# Substitutions in a minibinder against a VRR-NUC domain protein

The target was a VRR-NUC domain-containing protein from Rogunavirinae.

Target sequence: MVKVFHDKTSTDKAKEVVHQINSIAWVRHNHPEIFAFHVKNEGLKSIGTAMKDKQEGVIKGVSDILLIGPNGFAAIELKRAIKSDSKVSKEQKEFLEKVSETGGYAAICYGFEMFKLAIADYLSNSTNC

Starting binder: MSEDMRRLEELVRGAERGDSAAYNQTPYMFIAILRTYPDNAEAGRVLRAASRRLRRVSLRRRQ

Here is the predicted structure of the unmutated complex.
């Protein structure tokens, strides 16, 4: 199930990219046991040549932050803190649902502060084998 | 079976041996497999197994 982290009282108007930069820097500094990826177009260049030509359509909806850590693979869709300032697309929801169906952690975080809560939640999960 | 799943296996083995470049590439291979093989039970098993193996790698990197 895709988890949602939102502070309805937030007045933080920062653009999504600010939250992304802060979240990546914070998790890399505070949780070095987590390998965090900031997914961009250039990040998918490392996939094999046969996959590269198909990737442009495949990367639509992919979450901006991917993790490998103590409790497995995770995908986090990071949005602006004020929910009305952004939209979670159908493609983004579908990607997160697929991550969850394969046993990964999937979350939507409205802002950097919510990202921090999601990381704490991710780390608090018991290993189920 | 598929070249994509064999490629993921190669990356996971590299990560287990301490190859940081291989480790860093594994999330992208996860994305490719998730999107290319949405209803494939074998792909699902492969991804779950790789995730468990990579988790152990990430824990060792703390030490």

All structures and binding changes were computed rather than measured, and reflect how a structure prediction model judged each variant's interface.

## Design 1: R48Q

Arg48, in the binder's third helix, lay against target Thr102. Glutamine was predicted to be tolerated. It kept that contact and hydrogen-bonded to the threonine's backbone, suggesting that the charge was dispensable. With no overall gain, it was not carried forward.

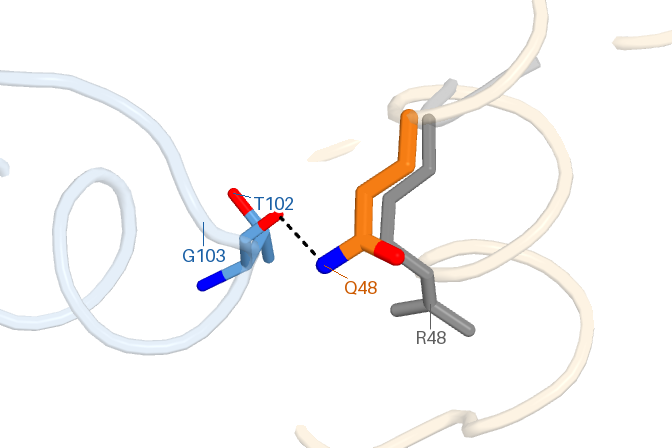
R48Q beside target Thr102 and Gly103, with the old side chain gray, the new one orange and target residues blue. Only one of the repeated predictions is pictured each time, with dashes for its possible hydrogen bonds; some don't hold up in repeat predictions, and the text doesn't count them.

## Design 2: L54Y

Further along helix 3, Leu54 rested on target Ile68. Substituting tyrosine was predicted to be damaging, so the starting design stayed. The binder could not be placed reliably, leaving only the guess that a rigid ring fitted worse than leucine.

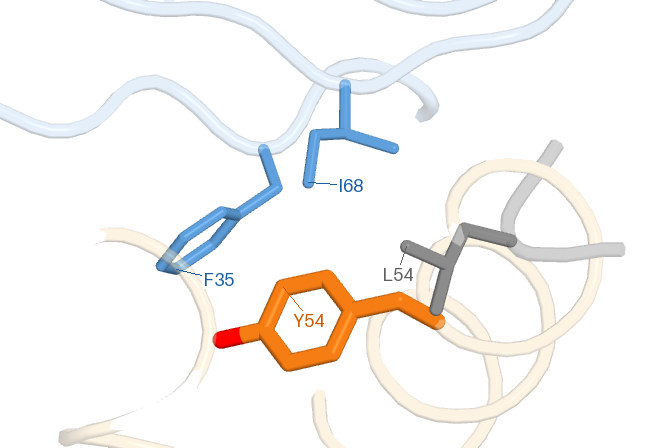
L54Y with target Phe35 and Ile68.

## Design 3: D39A + R62A

Alanines replaced Asp39, a binder loop residue without a consistent target contact, and Arg62, which reached from helix 3 to target Pro32 and Glu33. The pair was predicted to be advantageous and became the best design so far.

Ala39 made a backbone hydrogen bond to target Thr102, while Ala62 only grazed Pro32. Binder Ile31, Leu34 and Leu47 gained contacts with target Val39, Val99 and Phe73, respectively. Removing an acid near target Glu101 may have eased repulsion, but neither substitution was tested alone.

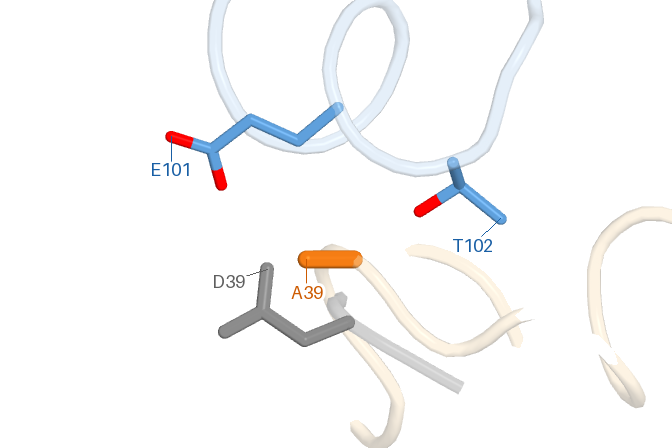
D39A near target Glu101 and Thr102, with the old binder superimposed on the new pose.

## Design 4: L34I

In helix 2, Leu34 touched target Phe73, Phe95, Val99 and Thr102. Its isomer isoleucine was predicted to be advantageous and was kept. Ile34 met target Phe73, Lys98 and Val99. The packing was no more extensive, so branching nearer the backbone perhaps simply matched this surface better.

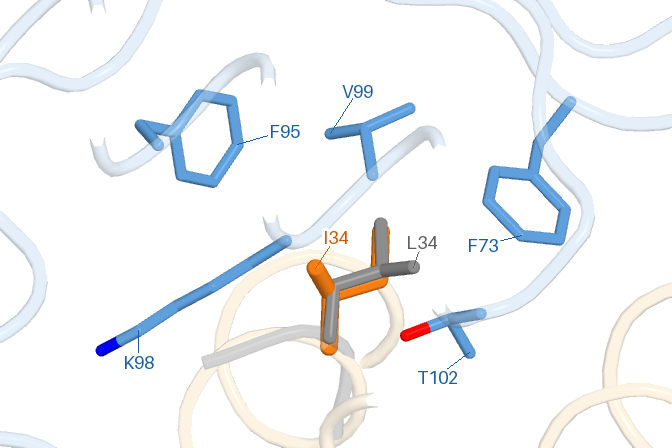
L34I among target Phe73, Phe95, Lys98, Val99 and Thr102.

## Design 5: P38Q

Pro38, in the binder's loop, leaned on target Lys98. The change to glutamine was predicted to be damaging and was dropped. Gln38 still touched Lys98. Binder Tyr28 gained a hydrogen bond to the backbone of target Gly43, while binder Ser58 lost target Phe35. Proline's value may have lain in stiffening the loop.

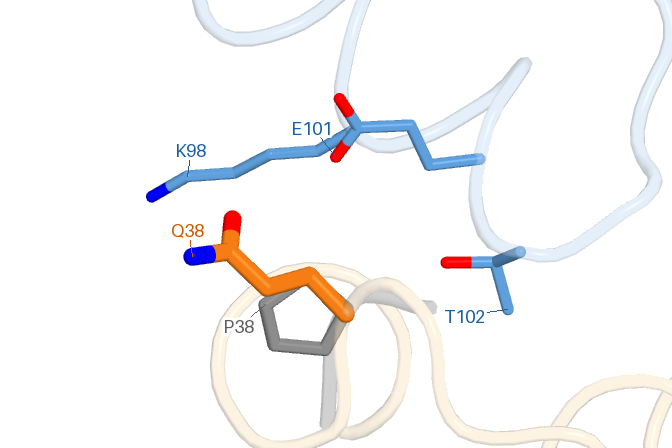
P38Q near target Lys98, Glu101 and Thr102.

## Design 6: A32K

Ala32, in helix 2, had no regular partner on the target. Lysine there was predicted to be neutral and was not retained. It reached target Met51, but a flexible charged chain probably gained little from touching methionine.

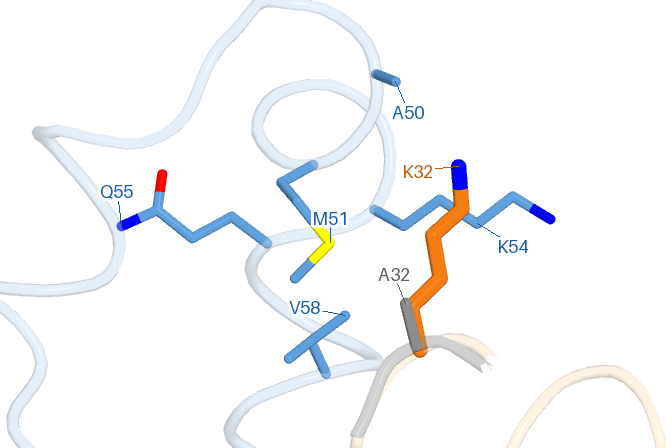
A32K facing target Met51, Lys54 and Val58.

## Design 7: S51F + L54W

Aromatic residues replaced Ser51 and Leu54 in helix 3, which had sat against target Gly72 and Ile68, respectively. The combination was predicted to be severely damaging and was discarded. No dependable binding arrangement emerged. Crowding seemed plausible, as with L54Y, although the two rings' effects could not be separated.

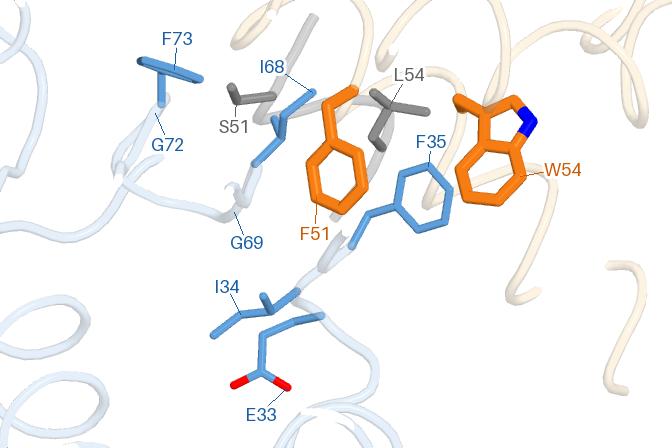
S51F + L54W with target Phe35, Ile68, Gly72 and Phe73.

## Design 8: I31Y

Ile31 projected from helix 2 into a hydrophobic cluster of target Val39, Val62, Leu66 and Phe95. Tyrosine was predicted to be damaging, so isoleucine stayed.

Tyr31 contacted target Val58, Leu66 and Phe95, and the binder shifted, its Tyr23 moving from target Phe35 to Ile68. The cluster probably could not accept a longer, hydroxyl-tipped side chain without displacing the helix.

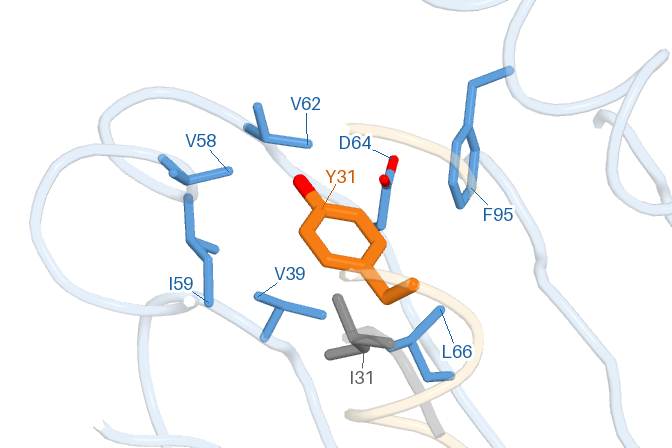
I31Y among target Val39, Val58, Val62, Leu66 and Phe95.

## Design 9: A39R

Ala39, in the loop of the best design so far, lightly brushed target Glu101 and Thr102 in this comparison. Arginine was predicted to be tolerated, without earning a place. It formed a salt bridge with Glu101, while binder Pro38 lost target Lys98. That loss, or the cost of desolvating the charges, may have cancelled the benefit.

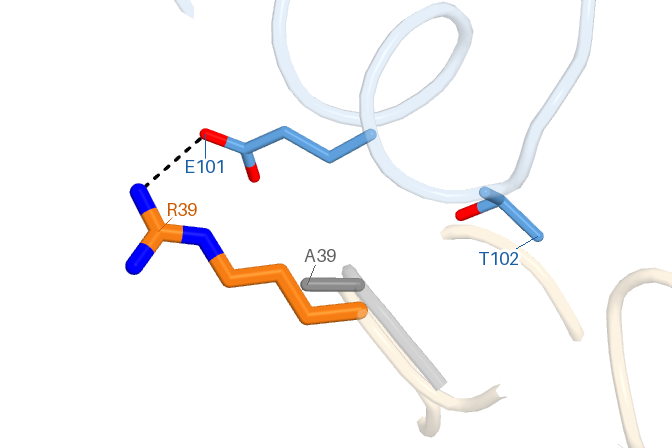
A39R beside target Glu101 and Thr102.

## Design 10: R35L

Arg35, in helix 2, hydrogen-bonded to the backbone of target Gly57 and Lys60 and lay across Val58 and Phe95. Exchanging it for leucine was predicted to be advantageous, and this became the best design so far.

Leu35 gave up the hydrogen bonds, kept both nonpolar contacts and added target Met51. The backbone bond from binder Ala39 to target Thr102 also reappeared. Leucine likely covered this greasy patch without the cost of partly burying a charge.

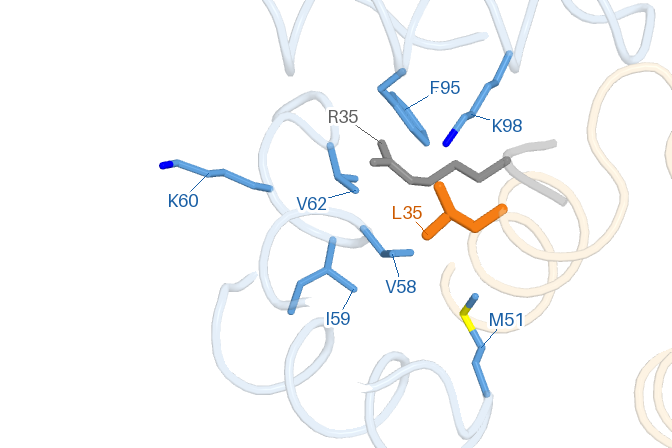
R35L with target Met51, Val58, Lys60 and Phe95.

## Design 11: T36V + R52E

Thr36, in helix 2, skimmed target Met51, and Arg52, in helix 3, just reached target Gly69, Pro70 and Cys129. Together, valine and glutamate were predicted to make little difference, and neither was adopted. Val36 remained marginal and Glu52 held no lasting contact, suggesting that both positions were peripheral.

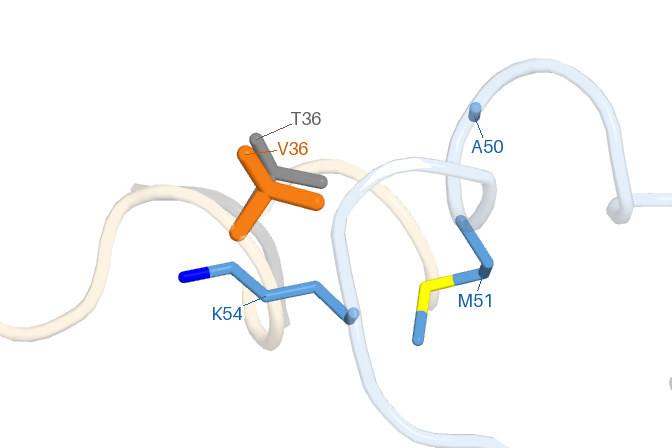
T36V near target Ala50, Met51 and Lys54.

## Design 12: F30Y + G44T

Phe30, in helix 2, spanned target Ile68 and Phe73, while Gly44, in helix 3, lay at the edge of target Phe73 and Thr102. This double substitution was predicted to be strongly damaging and was rejected.

Tyr30 kept only Phe73, Thr44 pressed on Thr102, and binder Ala39 lost its hydrogen bond to that threonine. A poorly accommodated hydroxyl, added bulk in place of glycine, or both could have been responsible.

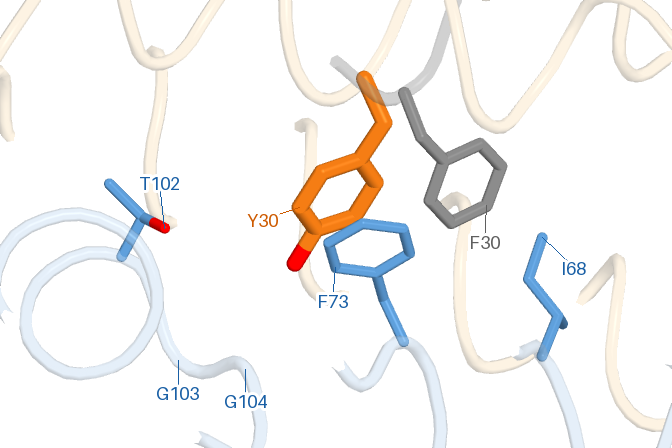
F30Y with target Ile68, Phe73 and Thr102.

## Design 13: F30P

Binder Phe30, with its contacts to target Ile68 and Phe73, was next replaced alone. Proline was predicted to be highly damaging and was not kept. It touched Phe73 but missed Ile68, and binder Ile31 and Leu35 lost target Val39 and Met51, respectively. Besides removing the aromatic ring, proline probably distorted helix 2, since it lacks the amide hydrogen needed for helical bonding.

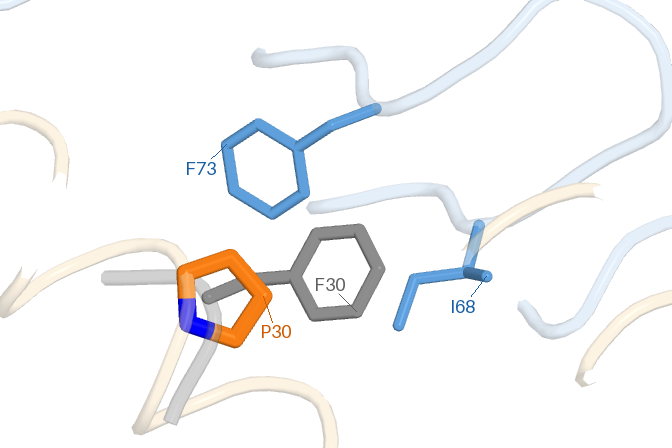
F30P beside target Ile68 and Phe73.

## Design 14: P27Y + S51L

Pro27, in helix 2, nestled among target Phe35, Phe37 and Ile68. Ser51, in helix 3, touched target Gly72 and hydrogen-bonded to the backbone of Phe73. Enlarging both was predicted to be severely damaging, and the originals stayed.

Tyr27 retained proline's partners. Leu51 contacted target Ile68, Gly72 and Phe73 without the hydrogen bond, while binder Phe30 lost both Ile68 and Phe73. Either larger side chain may have wedged Phe30 away.

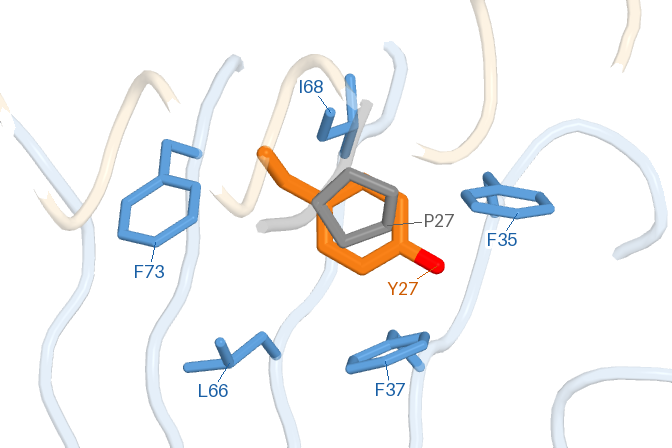
P27Y among target Phe35, Phe37, Ile68 and Phe73.

## Design 15: I34K

Ile34, in helix 2, sat against target Phe73, Lys98 and Val99. Lysine was predicted to be very damaging and was set aside. It held only Phe73, and the binder moved: its Asp4 formed a salt bridge with target Lys54, while its Ile31 left target Val39 and Val62. A positive charge presumably suited neither the nonpolar surface nor neighbouring target Lys98.

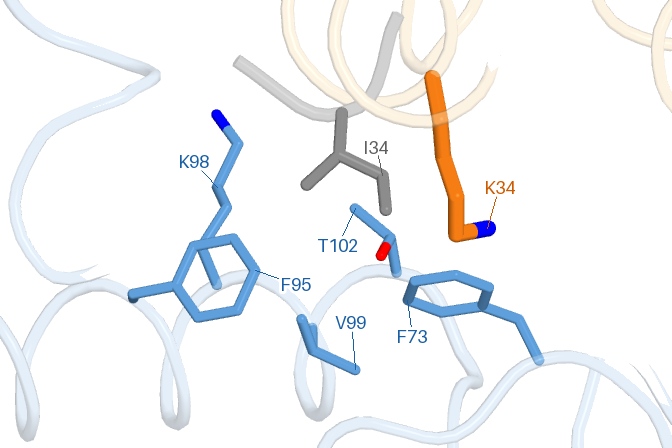
I34K with target Phe73, Phe95, Lys98 and Val99.

## Design 16: Y28W

Tyr28, in helix 2, covered target Phe37, Gly43 and Ile47 and hydrogen-bonded to the backbone of Lys40. Tryptophan was predicted to be tolerated but no improvement, so tyrosine remained. The larger ring added target Val39 and Leu44, which perhaps just offset the lost hydrogen bond and reduced contact along binder helix 3.

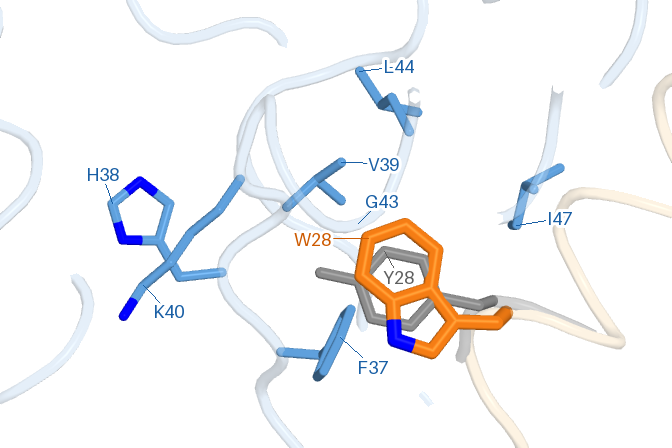
Y28W against target Phe37, Val39, Lys40, Gly43, Leu44 and Ile47.

## Final design: L34I + R35L + D39A + R62A

Design 10 was the best overall, with a predicted interface far better than that of the start.

Final binder: MSEDMRRLEELVRGAERGDSAAYNQTPYMFIAIILTYPANAEAGRVLRAASRRLRRVSLRRAQ

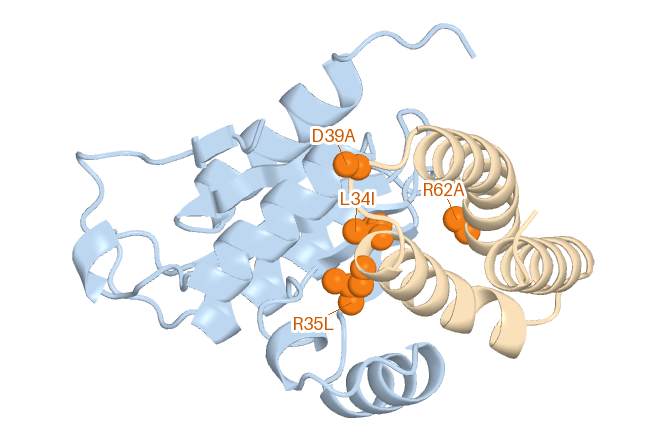
The final complex, with the target pale blue, the binder pale orange and the side chains of L34I + R35L + D39A + R62A as orange spheres.

## What this target wants from a binder

The predictions favored a hydrophobic face on binder helix 2. Its aliphatic residues were Ile31 against target Val39, Val62 and Leu66, Ile34 against target Phe73 and Val99, and Leu35 against target Met51, Val58 and Phe95. Beside them, compact Pro27 and aromatic Phe30 shared target Ile68, and either tyrosine or tryptophan served at binder position 28.

Binder helix 3 fared best with small Ser51 and aliphatic Leu54. The loop favored Pro38 and accepted alanine or arginine at position 39.

The predictions argued against tyrosine at binder position 31 or 54, proline at 30, lysine at 34, and the paired enlargements at 27 and 51, 30 and 44, or 51 and 54. Extra polar contacts at the rim offered little, whereas a snug nonpolar fit appeared to matter most.